# Designing a minibinder against the methyltransferase RsmD

A leucine sits next to a proline in a surface loop of RsmD, the bacterial 16S rRNA (guanine(966)-N(2))-methyltransferase, forming a nonpolar patch among charged residues. A 65-residue minibinder was modelled against this site.

Target sequence: MRVVAGKFGSRRLAGPRGHGLRPTSDRLRETLFDILQTEVAGSFFVDVYAGTGAVGIEALSRGARRVVFLENHRQALALIRANLGALDISEAAEVLPLDAVRGIALLGARGVTADFIFLDPPYDDRAEYGRAFEALDASPLVSPLTRVIMERSSKLVLPERSGRLFRRRIKEQGDAALDFYAVDAAAPAA

Starting binder: DDDDDEDEEHIRRMKELVERVRRGELSFDELMEEFEKMVASMSDKVLAKVRKMMRGLREELRAAR

Folding the sequences together gives this model.
């Protein structure tokens, strides 16, 4: 597993050894950041269900100003910290040992808004996707400038609308898909 | 083709609002409110341009502190 491009391009990242972690593939990360392109530069990016941190680290490599990693599993937290350490990343990264719901709420309570929120809940856990959508809808972390990206199995169907979030684009690639959501003014306010 | 004209109008409108914020005539929060009203009618291409413009402005304002 490698950083695809940017400041840390081609650098190796530590990955899971058959534990319950499923990292976003290098190819899917490349596709994601090809779609996001230069919007990532200078951005505040939140990597939810961060796993190894590969997505958030890619954002940093492509010029994100700051990345927050939300992850609550000890093995995953250790991987995130090891990968950040190997790349000598300190000032631009924050690792929060929190589940998605608590982490999204905490960041919103800080009075900041994200430019990007990437979420990769466990593929088999439809209820966790629902909890994530509810947390995003309720949190001031999400603003009209925010792009929300949900990674999912190609077999899972996510709603076209969840609260104030509406899906603008689906990008399918192999067994995975990326669903892109934005805030819609016509949606009910939280 | 009608969508192209709408896209140009959205970009022009947002550029005007951004400049008003730079001049201190409008707050960033007010700019955000105006943007939110237009998101659903903007193409993805226009949205990307406008978001980059607004994020750049936000960074300018943050750096001035």
């Amino acid at each position: 597993m490698r950083v695809v491009a940017g400041k840390f391009g081609s650098r190796r990242l530590a990955g899971p050894r058959g534990h319950g972690l499923r990292p976003t593939s290098d190819r899917l990360r490349e596709t994601l950041f090809d779609i996001l392109q230069t919007e990532v530069a200078g951005s505040f990016f939140v990597d939810v269900y961060a796993g190894t941190g590969a997505v958030g680290i890619e954002a940093l490599s492509r010029g994100a100003r700051r990345v927050v990693f939300l992850e609550n599993h000890r093995q995953a937290l250790a991987l995130i910290r090891a990968n950040l350490g190997a790349l000598d990343i300190s000032e631009a990264a924050e690792v929060l040992p929190l589940d998605a719901v608590r982490g999204i709420a905490l960041l919103g309570a800080r009075g900041v808004t994200a430019d990007f929120i990437f979420l990769d809940p466990p593929y088999d856990d439809r209820a966790e996707y629902g909890r994530a959508f509810e947390a995003l809808d309720a949190s001031p972390l999400v603003s009209p400038l925010t792009r929300v990206i949900m990674e999912r199995s190609s077999k899972l169907v996510l709603p076209e609308r969840s609260g104030r979030l509406f899906r603008r684009r689906i990008k399918e690639q192999g067994d995975a898909a990326l669903d892109f959501y934005a805030v819609d003014a016509a949606a009910p306010a939280a | 083709d009608d969508d192209d004209d709408e896209d140009e109008e959205h970009i022009r409108r947002m550029k005007e609002l951004v400049e008003r914020v730079r001049r201190g005539e409008l707050s960033f929060d007010e700019l955000m409110e105006e943007f939110e009203k237009m998101v659903a009618s903007m193409s993805d291409k226009v949205l990307a341009k406008v978001r980059k413009m607004m994020r750049g402005l936000r960074e300018e304002l943050r750096a001035a502190r």

All structures and binding effects described here were computed, not measured.

At the start, the binder's second and third helices met around that target pair, L145 and P144, with contacts extending to target E39, D115 and R168. Each mutant was built from and compared with the parent, meaning the best design up to that point.

## 1. Positions 36 and 55

With E to S at position 36 and R to S at position 55, the binder was predicted to be far looser than the parent. In helix 2, E36 had rested against target P144 and A185. In helix 3, R55 had formed salt bridges with target E39 and D115 and a hydrogen bond to the L145 backbone. The mutant had no reliable placement. Serine is short and uncharged, but the loss could not be assigned to either substitution alone.

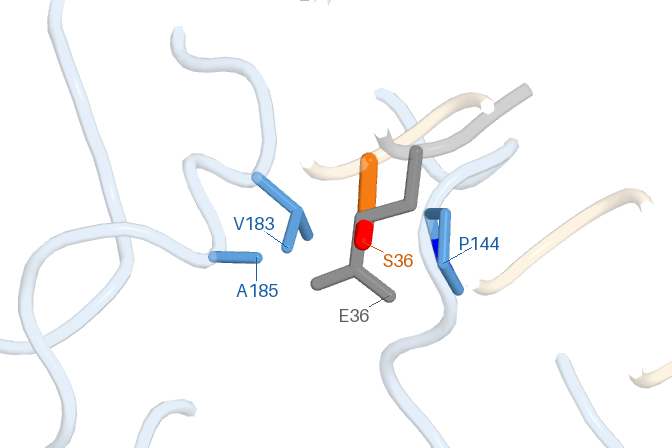
E to S at binder position 36 near target P144, V183 and A185, with the old side chain gray, the new one orange and target residues blue. In every panel, a dashed line is a polar contact in that particular model; some don't hold up in repeat predictions, and the text doesn't count them.

## 2. Positions 32 and 35

Under M to R at position 32 and F to L at position 35, computed affinity fell steeply. Both original helix 2 residues had lain against target P144 and L145, and no dependable bound arrangement emerged without them. A charge beside this nonpolar patch, the loss of the aromatic ring, or both may have been responsible.

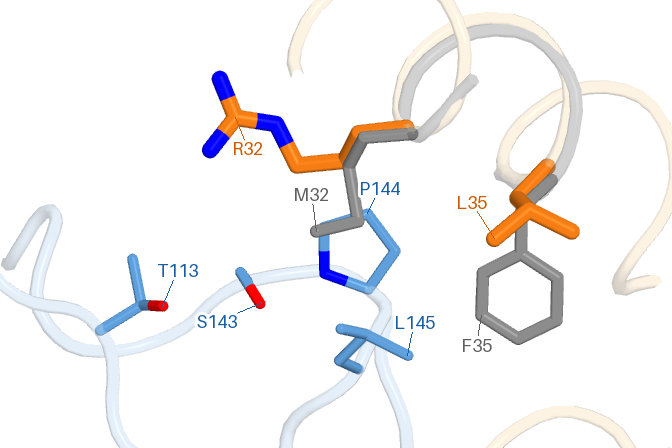
M to R at position 32 and F to L at position 35, overlaid on the parent's pose, with target T113, S143, P144 and L145.

## 3. Positions 36 and 47

Combining E to M at position 36 with L to K at position 47 greatly lowered predicted affinity. M36 touched target P144 and V183 in place of P144 and A185. In helix 3, L47 had leaned on target R168, whereas K47 paired with target D184 but brought a positive charge close to that arginine.

Binder V39 and R51 gained contacts, but F35 lost target L145 and M42 lost its backbone hydrogen bond to R168. Charge repulsion was a plausible cause, although it was not isolated.

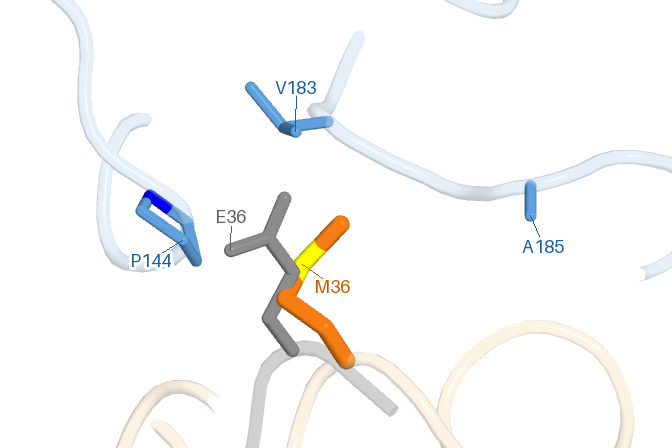
E to M at position 36, with target P144, V183 and A185.

## 4. Positions 36 and 58

The form carrying E to M at position 36 and R to T at position 58 was expected to grip the target much less tightly. It could not be placed with confidence. R58, in helix 3, had sat near the like-charged target R65 but also formed a salt bridge with target D115. Threonine cannot make that bridge and favors helices less, though the methionine could not be ruled out as a contributor.

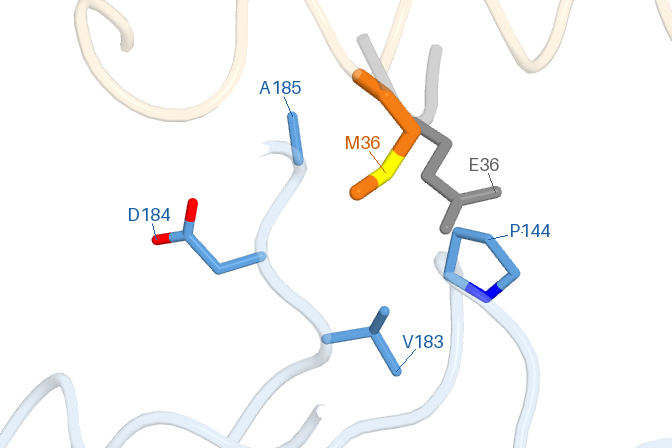
E to M at position 36, with target P144, V183, D184 and A185.

## 5. Positions 36 and 54

With E to L at position 36 and M to L at position 54, the modelled complex seemed more tightly bound. L36 kept the glutamate's contacts with target P144 and A185 and added V183 and D184. L54, in helix 3, met target L145 as methionine had. Removing an acid from a largely nonpolar surface may have helped, but the gain belonged to the pair. Both leucines were carried into the new parent.

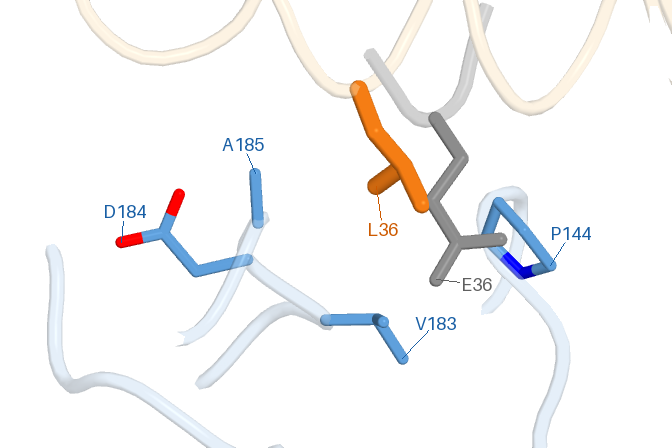
E to L at position 36, with target P144, V183, D184 and A185.

## 6. Position 55

After R to W at position 55, predicted affinity was sharply diminished. No credible pose replaced the one in which the arginine had engaged target E39, D115 and the L145 backbone. This single substitution showed that the position mattered in its own right. Like the earlier serine, tryptophan lacks the positive charge that these acids presumably favored.

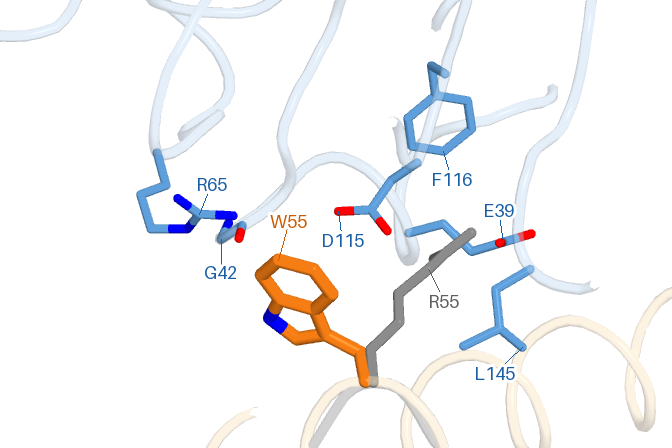
R to W at position 55, overlaid on the parent's pose, with target E39, G42, R65, D115, F116 and L145.

## 7. Position 35

F to Y at position 35 gave a binder predicted to be tighter than the parent. Tyrosine lay against target P144 and L145 just as phenylalanine had. It preserved the aromatic ring and added a hydroxyl, but the unchanged contacts did not explain the gain. This mutant became the parent.

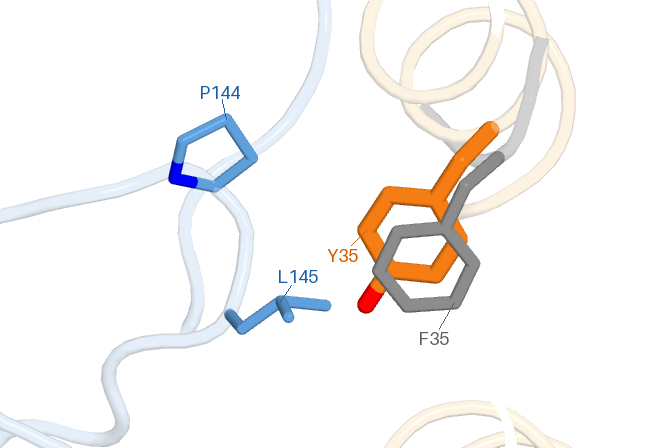
F to Y at position 35, with target P144 and L145.

## 8. Position 12

Under R to A at position 12, computed affinity hardly moved. Neither side chain made lasting contact with the target from this position in helix 1, so there was apparently little to lose. The parent kept its arginine.

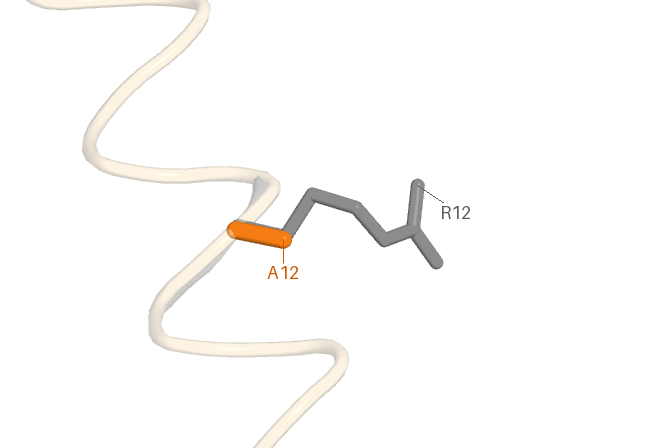
R to A at position 12, with no target residue close enough to draw.

## 9. Positions 35 and 55

Introducing Y to P at position 35 and R to E at position 55 lowered predicted affinity drastically. No trustworthy pose was found. Proline removed the ring that had covered target P144 and L145, and it tends to disrupt helices. Glutamate reversed the charge that had paired with target E39 and D115. Either could have been enough.

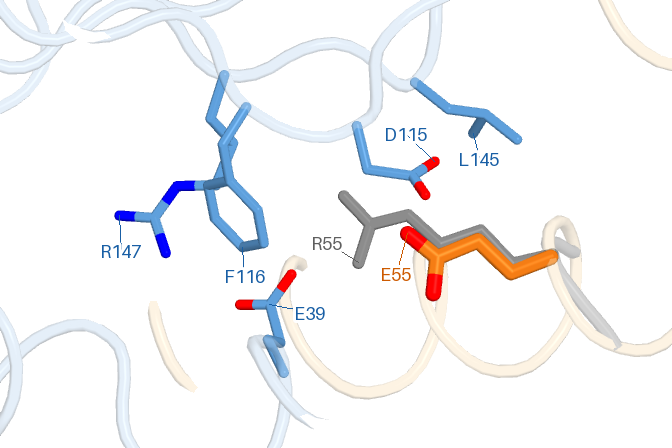
R to E at position 55, overlaid on the parent's pose, with target E39, D115, F116, L145 and R147.

## 10. Position 8

The form with E to A at position 8 was expected to hold the target about as tightly as the parent. This helix 1 position had no persistent target contact before or after, which probably explained why losing its charge mattered little. The substitution was not kept.

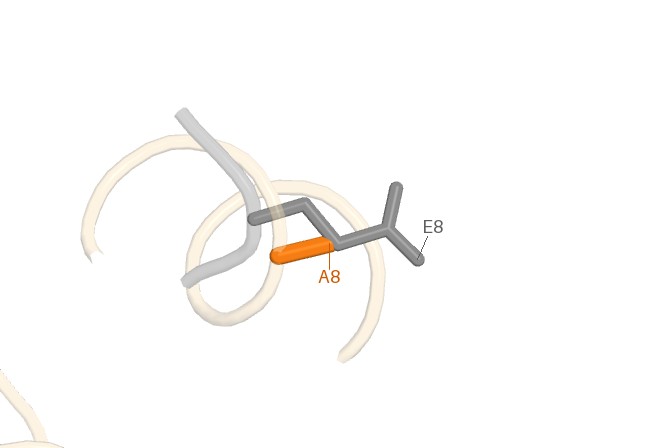
E to A at position 8, with no target residue near enough to show.

## 11. Position 39

With V to A at position 39, the modelled complex seemed about as tightly bound. Binder V39, in helix 2, had made a backbone hydrogen bond to target R168. Alanine only grazed that residue, and binder L36 lost its contact with target D184. These interactions appeared dispensable here, but the parent stayed unchanged.

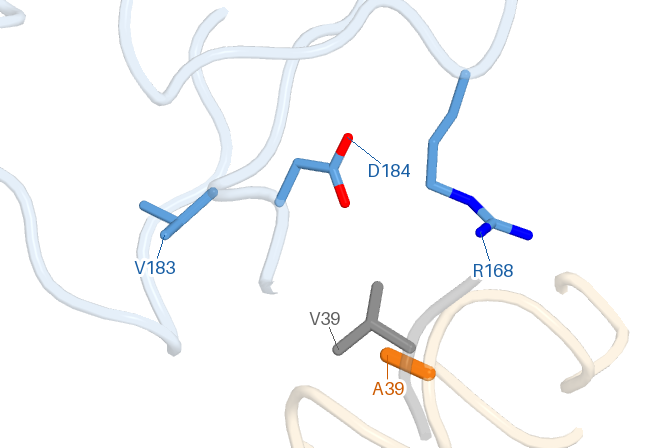
V to A at binder position 39, with target R168, V183 and D184.

## 12. Positions 47 and 51

After L to I at position 47 and R to Q at position 51, predicted affinity was far below the parent's. The mutant's position on the target was uncertain. L47 had rested on target R168. R51, also in helix 3, had lain against target L145 and R147, despite the latter's like charge, and in this parent formed a salt bridge with target E39. Glutamine gave up the charge, while isoleucine branches nearer the backbone and may have fitted poorly. Their effects could not be separated.

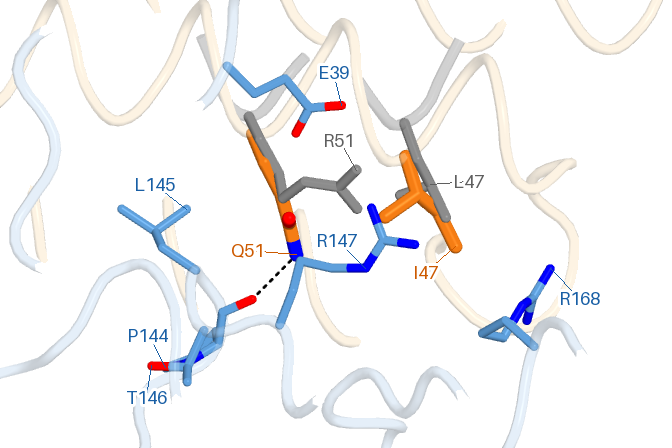
R to Q at position 51 and L to I at position 47, with target E39, P144, L145, T146, R147 and R168.

## 13. Positions 32 and 52

With M to L at position 32 and K to M at position 52, the binder was predicted to be tighter than the parent. L32 maintained the contacts with target P144 and L145. In helix 3, M52 still lay against target E39 but gave up the lysine's hydrogen bond to target T38.

Binder R55 also shifted, trading its E39 salt bridge and L145 hydrogen bond for hydrogen bonds to the backbone of target E39 and A41, plus contact with S43. Better nonpolar fit or this rearrangement might have helped. Both substitutions passed into the new parent, with neither credited alone.

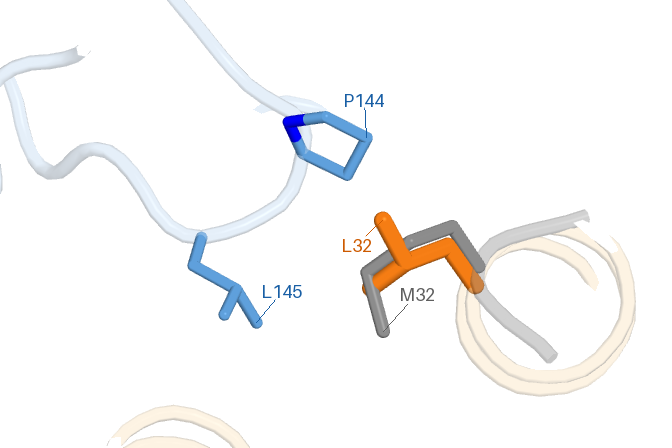
M to L at position 32, with target P144 and L145.

## 14. Position 40

Under A to S at position 40, computed affinity stayed roughly level. Both small helix 2 residues merely brushed target R168, and the added hydroxyl found no evident partner. Alanine was retained.

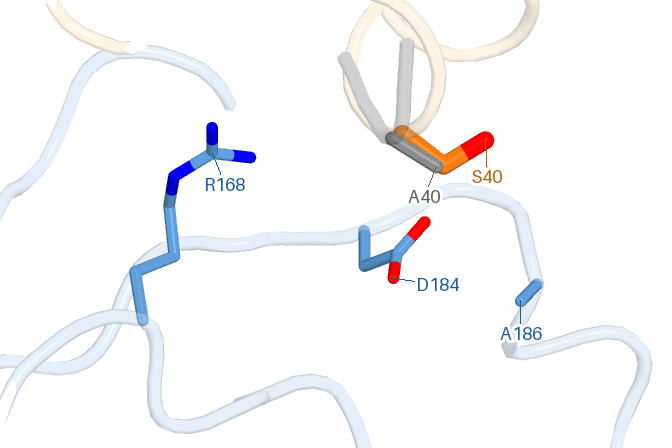
A to S at position 40, with target R168, D184 and A186.

## 15. Position 36

L to M at position 36 left predicted affinity essentially unchanged. Methionine kept contact with target P144, D184 and A185, lost V183, and gained a backbone-to-backbone hydrogen bond with A185. Either nonpolar residue seemed to suit the position, suggesting that the partner substitutions at 47 and 58 had driven the losses in mutants 3 and 4. Leucine remained in the parent.

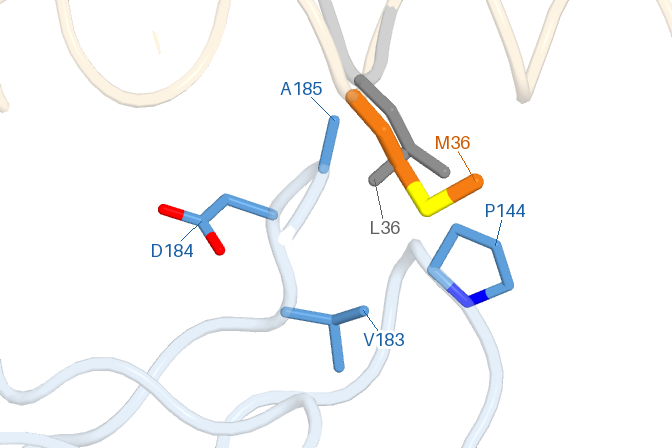
L to M at position 36, with target P144, V183, D184 and A185.

## 16. Positions 32 and 47

The form with L to F at position 32 and L to K at position 47 was expected to grip the target far more weakly. It yielded no convincing pose. The leucines had contacted target P144 and L145 from position 32, and target R168 from position 47. Phenylalanine may have crowded the loop, and lysine may again have been repelled by the arginine, but neither was tested alone.

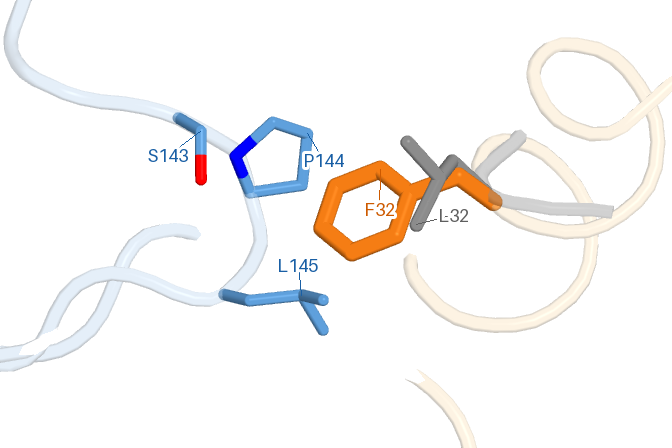
L to F at position 32, overlaid on the parent's pose, with target S143, P144 and L145.

## What the target favored

The best design was mutant 13, which carried L32, Y35, L36, M52 and L54. It was predicted to bind far better than the starting binder, with a confidently modelled interface.

Final binder: DDDDDEDEEHIRRMKELVERVRRGELSFDELLEEYLKMVASMSDKVLAKVRMMLRGLREELRAAR

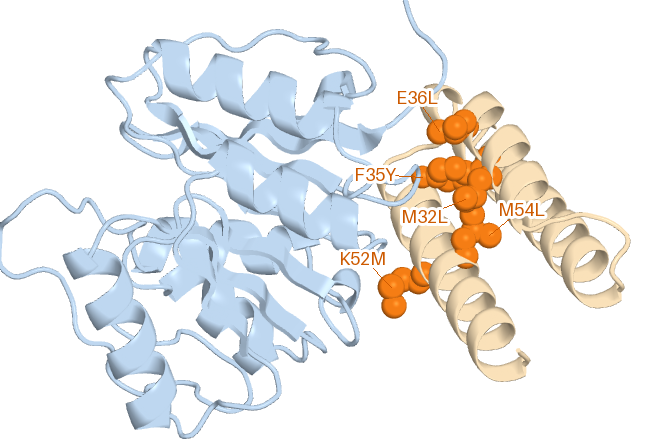
The whole final complex, with the target pale blue, the binder pale orange and side chains that differ from the start as orange spheres.

The predictions favored largely nonpolar cover for target P144 and L145: leucine at binder positions 32 and 54, tyrosine over phenylalanine at 35, and leucine or methionine at 36, reaching toward target A185.

Around that patch, they favored keeping binder R51, R55 and R58 facing target E39 and D115, with the most direct evidence for R55. Binder M52 also lay against E39. Target R168 was held by binder L47, a salt bridge from D44 and hydrogen bonds from the backbone of V39 and M42. Binder positions 8, 12, 39 and 40 tolerated the small residues tried.

The predictions argued against replacing R55. On the weaker evidence of paired substitutions, they also disfavored removing R51 or R58, placing arginine or phenylalanine at 32, leucine or proline at 35, and lysine or isoleucine at 47.